# Editing a minibinder against a bacterial pyridoxamine 5'-phosphate oxidase N-terminal domain-containing protein

The target is a pyridoxamine 5'-phosphate oxidase N-terminal domain-containing protein from bacteria.

Target sequence: MPSGPRRQAVRGGAAMFTQPMPWEGRSGGLSDREMAEFLAAPWNGRLATITPERTPHVTPVWYEYHPADRTIEIVARARSAFVRHIQADPHVAFHIADDVHLSHTRVLVEGTATIIEGPVAPHQSPRIRALVAKMVAKYIGPAGTEYAVRTDDRPRYLIRITPHKVTTWTGREWHPRYRRRE

Starting binder: GMTKEEINDVLDVLVDQAHELHQAIWKLQELIASGELSEGEAAQARHNIAELKRQKAGVEARIRERADQY

Backbone model:
Amino acid sequence: MPSGPRRQAVRGGAAMFTQPMPWEGRSGGLSDREMAEFLAAPWNGRLATITPERTPHVTPVWYEYHPADRTIEIVARARSAFVRHIQADPHVAFHIADDVHLSHTRVLVEGTATIIEGPVAPHQSPRIRALVAKMVAKYIGPAGTEYAVRTDDRPRYLIRITPHKVTTWTGREWHPRYRRRE
Amino acid sequence: GMTKEEINDVLDVLVDQAHELHQAIWKLQELIASGELSEGEAAQARHNIAELKRQKAGVEARIRERADQY
């Protein structure tokens, strides 16, 4: 029988994963705790921005979710095209999806992106430097530390996504309209 | 020699490769841990992880080489 990751029971939400479930999983949304646990894993984020031509653009990005204030942070290279998109129009969508487990957990964030700092090299900004170190370890592993050190003078932007709407799904039935039986 | 910008471009490609290999390894580990695989499938996944780790070590060595030029 297939099962998902083992999880400890915690307060603060609707459904909790305390033992592995069959592949079908729980249908519906995530509690705040479940969402924080999901977003802590090294899934790719998909950042949707609006180009100057008013067309959609999607970029895969590394991210860090901050549960205390429910924001997402991204560290971008100064030459990244989506930085210029955000400077012109800060409206964004951000999507994270589990493409491994049968629960197909998904988070959609709709909100605004703000450039908090930059362009500045990580050695000039303790906050950016710490986040780069965390990002490379999370997404590359221990060898990422050497890359981070060796490129400590490459300018970055710190970008914060502030959500105004968050939609989450987990389980076989991913859209409320399709959950009705006739 | 290579310019600083040229070295940075090569490092970006290598980091992207390391990231893809790290992700592939991590996702296979998650799939094994899920209990969704048969024993034979889990054994094959562990074999694939070993091969991916060897490839990742090669990419990491190239990152170190290029970073020393930086």
């Amino acid at each position: 029988m297939p099962s998902g990751p083992r999880r400890q029971a915690v307060r603060g939400g609707a459904a909790m994963f305390t033992q592995p479930m069959p592949w079908e999983g729980r249908s519906g949304g995530l509690s705040d705790r479940e969402m924080a646990e999901f977003l802590a894993a090294p899934w790719n984020g998909r950042l949707a921005t609006i180009t100057p031509e008013r067309t959609p653009h999607v970029t895969p990005v590394w991210y860090e979710y901050h549960p205390a204030d429910r924001t997402i942070e991204i560290v971008a290279r100064a030459r990244s095209a989506f930085v210029r998109h955000i400077q012109a129009d800060p409206h964004v969508a951000f999507h994270i999806a589990d493409d491994v487990h049968l629960s197909h957990t998904r988070v959609l964030v709709e909100g605004t992106a703000t450039i908090i700092e930059g362009p500045v090299a990580p050695h000039q900004s303790p906050r950016i430097r710490a986040l780069v170190a965390k990002m490379v370890a999370k997404y590359i592993g221990p060898a990422g530390t050497e890359y981070a050190v060796r490129t400590d003078d490459r300018p970055r932007y710190l970008i914060r996504i502030t959500p105004h709407k968050v939609t989450t799904w987990t389980g076989r039935e991913w859209h409320p309209r399709y959950r009705r039986r006739e | 020699g290579m310019t600083k910008e040229e070295i940075n471009d090569v490092l970006d490609v290598l980091v992207d490769q390391a990231h893809e290999l790290h992700q592939a390894i991590w996702k296979l580990q998650e799939l094994i841990a899920s209990g969704e695989l048969s024993e034979g499938e889990a054994a094959q996944a562990r074999h694939n992880i070993a091969e991916l780790k060897r490839q990742k070590a090669g990419v990491e060595a190239r990152i170190r080489e290029r970073a020393d030029q930086y």

All structures and binding effects described here are computed predictions, not measurements.

## Trial 1: I to M at position 63

Binder I63, in helix 2, only grazes target Y147. The methionine variant is predicted to bind better and becomes the parent, the design on which further edits are made. M63 rests against Y147, probably because its longer, flexible chain reaches the ring more easily.

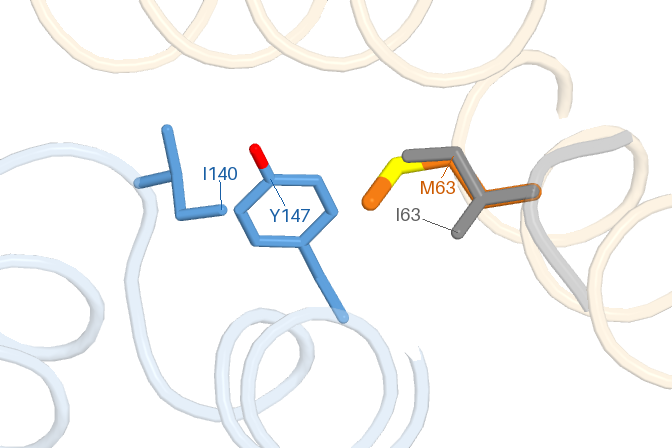
I to M at position 63 near target I140 and Y147, with the old side chain gray, the new one orange and target residues blue. These views use one predicted model apiece and draw its polar contacts as dashes; the discussion ignores those that don't recur across predictions.

## Trial 2: L to W at position 11

Binder L11, in helix 1, brushes target Y147. Tryptophan renders the binder less potent in the prediction, so the parent stays. The indole meets target E146, Y147 and R150, but binder D9 loses its salt bridge to target R79, suggesting that the bulk disturbs nearby pairings.

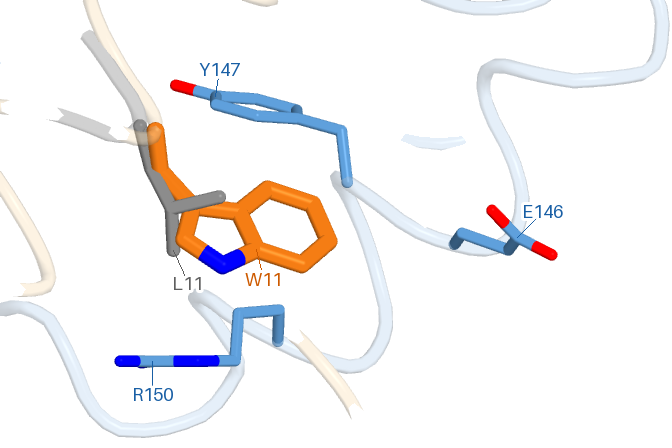
L to W at position 11, with target E146, Y147 and R150.

## Trial 3: A to Y at position 18

Binder A18, in helix 1, sits against target I140. With tyrosine, predicted binding is diminished, and the edit is dropped. Y18 also reaches target A143, but binder H22 leaves target Y139 and binder K56 loses its hydrogen bond to the I140 backbone. The ring may crowd its neighbours.

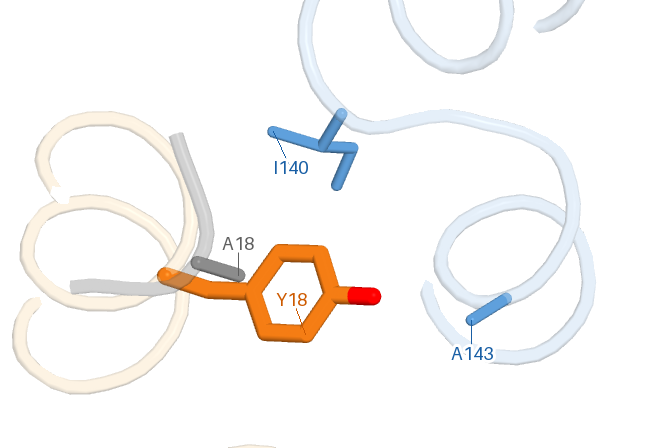
A to Y at position 18, with target I140 and A143.

## Trial 4: E to M at position 36

Binder loop residue E36 leans on target L102. The methionine variant is predicted to bind about as well, and the parent stays. M36 makes the same contact, which apparently needs no charge.

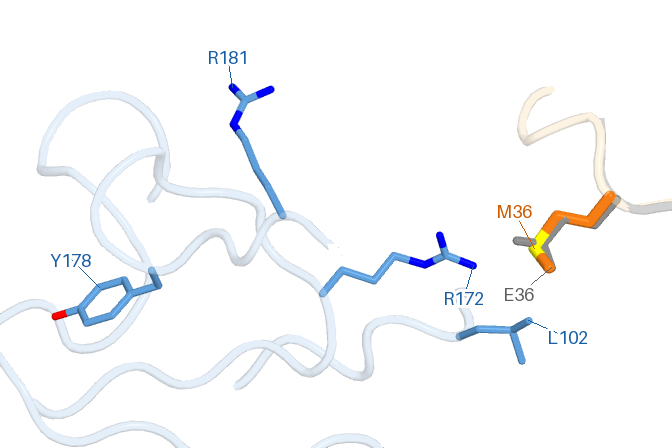
E to M at position 36, with target L102, R172, Y178 and R181.

## Trial 5: L to Y at position 11, H to I at position 19

In helix 1, binder L11 skims target Y147, while binder H19 hydrogen-bonds to target N44 and nestles among W62, Y139 and I140. These edits render the binder far less potent in the model and are discarded.

Y11 meets target R150, and I19 retains only W62 and I140. Binder K4 and D9 also lose their salt bridges. The missing polar contacts may explain the drop, though neither edit can be singled out.

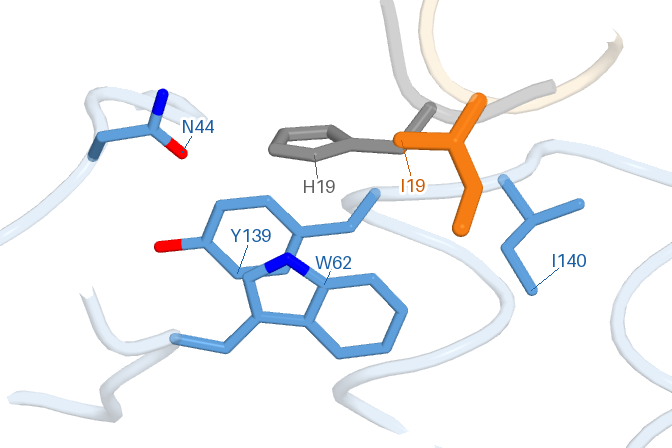
H to I at position 19, with target N44, W62, Y139 and I140.

## Trial 6: A to K at position 67

Binder A67, in helix 2, touches target R150 and hydrogen-bonds to it through the binder backbone. With lysine, predicted binding is preserved, and the parent stays. K67 finds no lasting partner, but binder L11 and M63 now engage R150, perhaps compensating.

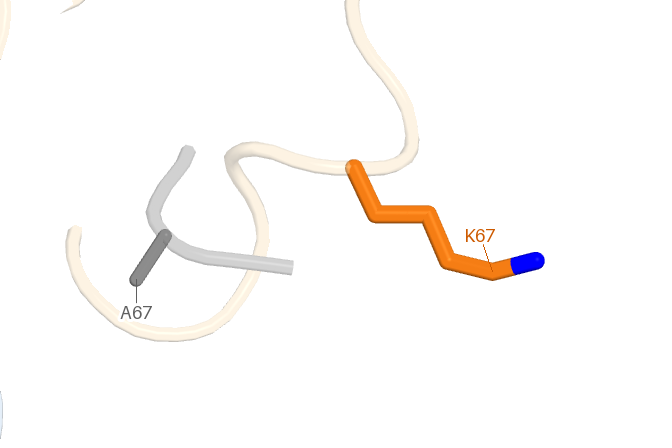
A to K at position 67, with the old binder laid onto the new pose.

## Trial 7: K to F at position 27, E to N at position 60

Binder K27, in helix 1, forms a salt bridge with target D99 and lies against V100. Binder E60, in helix 2, touches target A143. The variant is predicted to bind far worse and is dropped.

F27 contacts target W43 and V100 but cannot pair with D99, and N60 only grazes target I140 and A143. The lost charge pair is a plausible cause, although either edit could contribute.

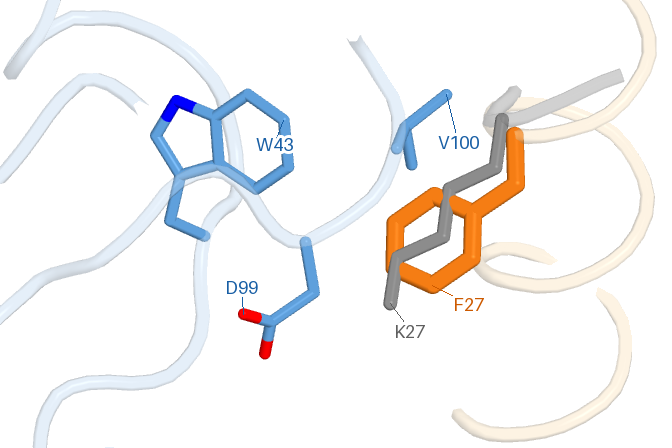
K to F at position 27, with target W43, D99 and V100.

## Trial 8: H to F at position 19, W to F at position 26

Binder H19 hydrogen-bonds to target N44, and binder W26, further along helix 1, covers target A41, P42 and W43. The phenylalanines lower predicted binding potency and are not kept. Most contacts survive, but F19 lacks the hydrogen bond and leaves target I140. Those losses, or the smaller ring at 26, may be responsible.

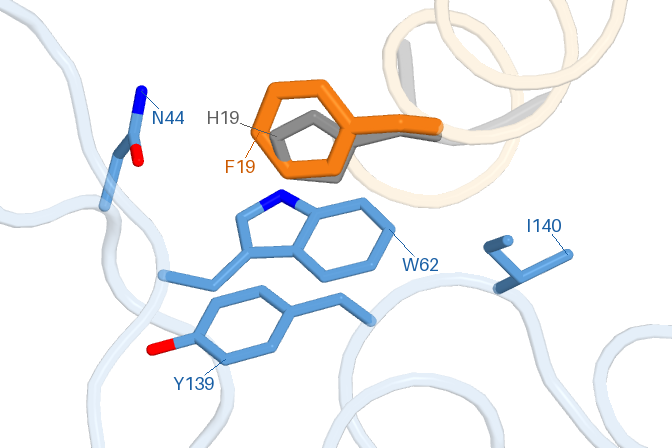
H to F at position 19, with target N44, W62, Y139 and I140.

## Trial 9: H to M at position 22, E to D at position 30

In helix 1, binder H22 lies against target Y139 and I140, and binder E30 against target H101. The mutant's predicted binding is diminished, so the parent stays. Both new residues keep these partners, and D30 adds a hydrogen bond to H101. Although binder Y70 loses its bond to target D153, the contacts offer no clear explanation.

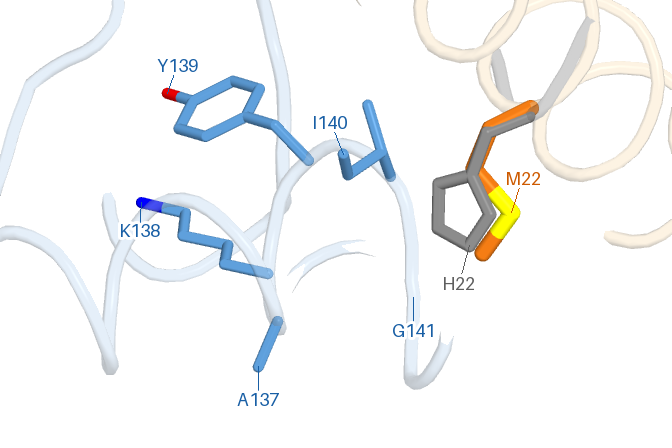
H to M at position 22, with target A137 through G141.

## Trial 10: A to D at position 18, E to P at position 30

Binder A18 and E30 touch target I140 and H101, respectively. The variant is predicted to bind far worse and is discarded. D18 still meets I140, while P30 scarcely reaches H101. A charge beside a hydrophobic side chain is probably costly, and proline may distort the helix.

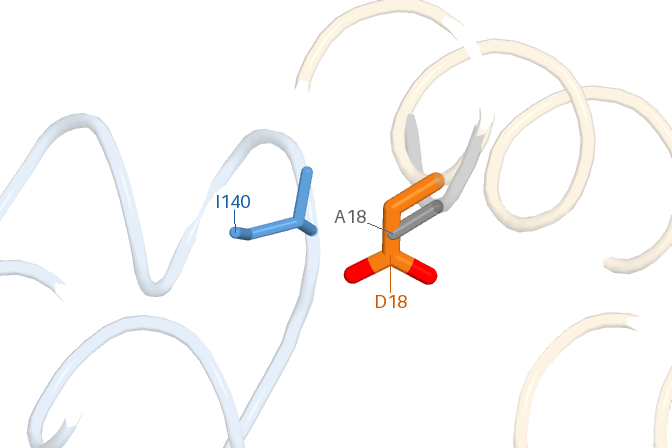
A to D at position 18, with target I140.

## Trial 11: H to M at position 19, Y to R at position 70

Binder H19 hydrogen-bonds to target N44, and the binder's terminal Y70 to target D153. The edits render the binder neither more nor less potent in the prediction, and the parent stays.

M19 keeps target W62 and Y139 but loses N44 and I140. R70 forms a salt bridge with D153, touches target T151 and hydrogen-bonds to the R150 backbone. A gain there may offset a loss at 19, or both edits may be harmless.

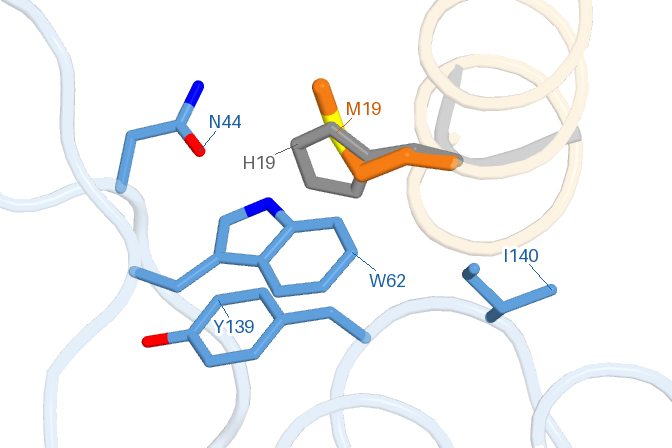
H to M at position 19, with target N44, W62, Y139 and I140.

## Trial 12: K to L at position 27, G to W at position 35

Binder K27 pairs with target D99, while binder loop residue G35 has no stable target contact. Predicted binding is greatly diminished in this mutant, which is dropped.

L27 touches target W43 and V100, W35 meets target H101 and L102, and the binder shifts position. The lost salt bridge is again a suspect, but replacing a flexible glycine could also strain the loop.

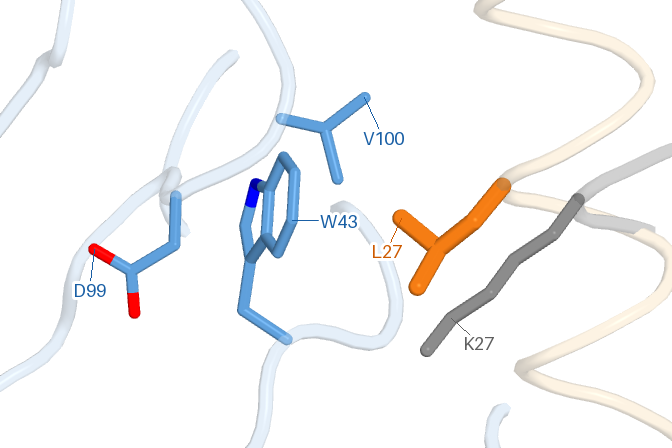
K to L at position 27, with target W43, D99 and V100.

## Trial 13: Q to N at position 23, S to Y at position 34

In helix 1, binder Q23 hydrogen-bonds to the backbone of target P42, and binder S34 brushes target H101. The variant is predicted to bind worse and is not kept. Y34 settles against H101, but N23 loses the bond, probably being too short. Binder E36 also leaves target L102, so either edit may contribute.

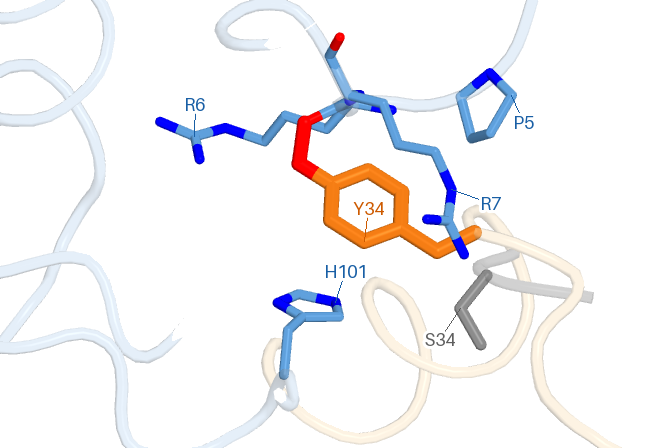
S to Y at position 34, with target P5, R6, R7 and H101.

## Trial 14: H to Q at position 22

Binder H22 contacts target Y139 and I140. Glutamine renders the binder less potent in the model, so histidine stays. Q22 retains both partners, although binder A18 loses touch with I140. Since the methionine variant also fared worse, the flat ring may fit here better than a flexible chain.

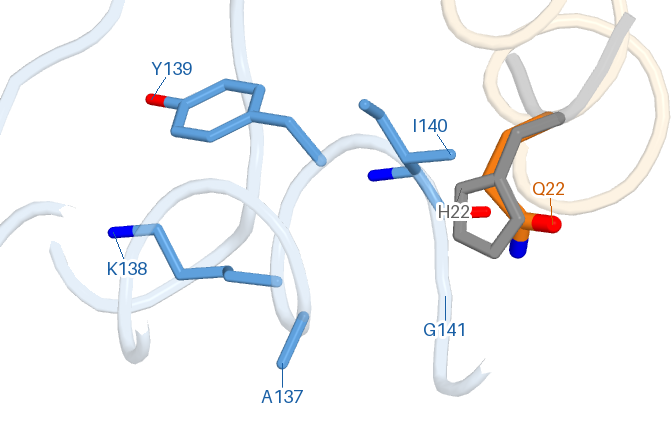
H to Q at position 22, with target A137 through G141.

## Trial 15: E to D at position 60, A to L at position 67

In helix 2, binder E60 touches target A143, and binder A67 engages target R150. The mutant's predicted binding is enhanced, and it becomes the parent.

D60 keeps A143, while L67 retains the backbone hydrogen bond and spreads across target E146, Y147 and R150. Binder Y70 also gains target T151. Broader nonpolar packing is a likely reason, though the two edits are not tested separately.

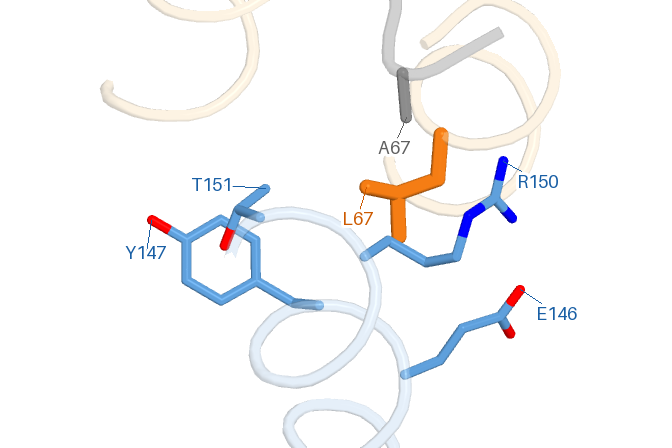
A to L at position 67, with target E146, Y147, R150 and T151.

## Trial 16: V to I at position 15, E to D at position 30

In helix 1, binder V15 rests on target W62 and Y147, and binder E30 on target H101. The variant is predicted to bind about as well, and the parent stays. I15 meets the same rings and D30 again hydrogen-bonds to H101, apparently with little net benefit.

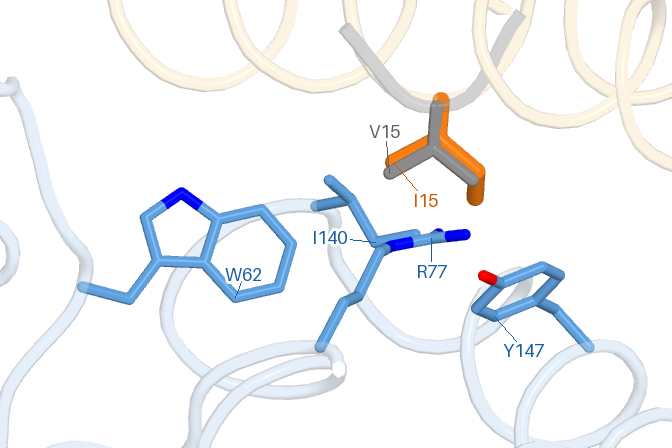
V to I at position 15, with target W62, R77, I140 and Y147.

## The resulting design

The best design carries I to M at position 63, E to D at position 60 and A to L at position 67. It is predicted to bind better than the starting binder, and its interface is modelled with confidence.

Final binder: GMTKEEINDVLDVLVDQAHELHQAIWKLQELIASGELSEGEAAQARHNIAELKRQKAGVDARMRERLDQY

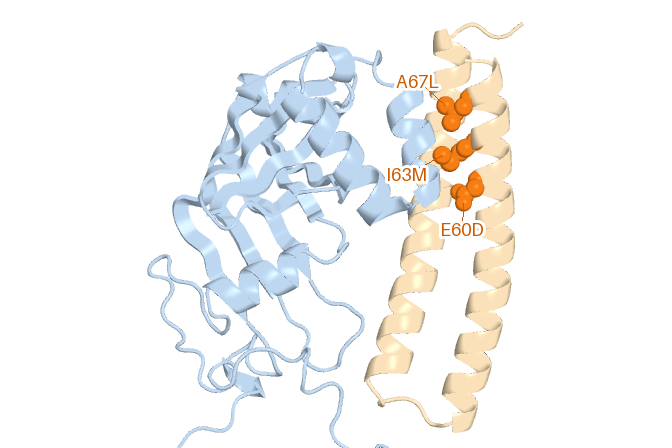
The final complex, with the target pale blue, the binder pale orange and the changed side chains as orange spheres.

## What this target wants from a binder

The predictions favor a first helix with a snug centre flanked by charge pairs. At one end, binder K4 pairs with target D153, binder D9 with target R79, and binder D12 with target R77, R79 and R154. At the other, binder K27 pairs with target D99.

Between them, the favored binder has modest aliphatic residues at 11 and 15, alanine at 18, histidines at 19 and 22, glutamine at 23 and tryptophan at 26. Methionine at 19 is tolerated alongside arginine at 70, and several of these preferences rest on paired edits.

On helix 2, the predictions favor longer nonpolar side chains near target Y147: methionine at 63, although its direct contact is not evident in the final model, and leucine at 67 together with aspartate at 60.

They disfavor large aromatics at 11 or 18 and replacing histidine at 22. The steepest predicted losses come from paired edits, including those that remove the charge at 27 or put proline in helix 1. Extra contacts seem of little value when they displace existing salt bridges and hydrogen bonds.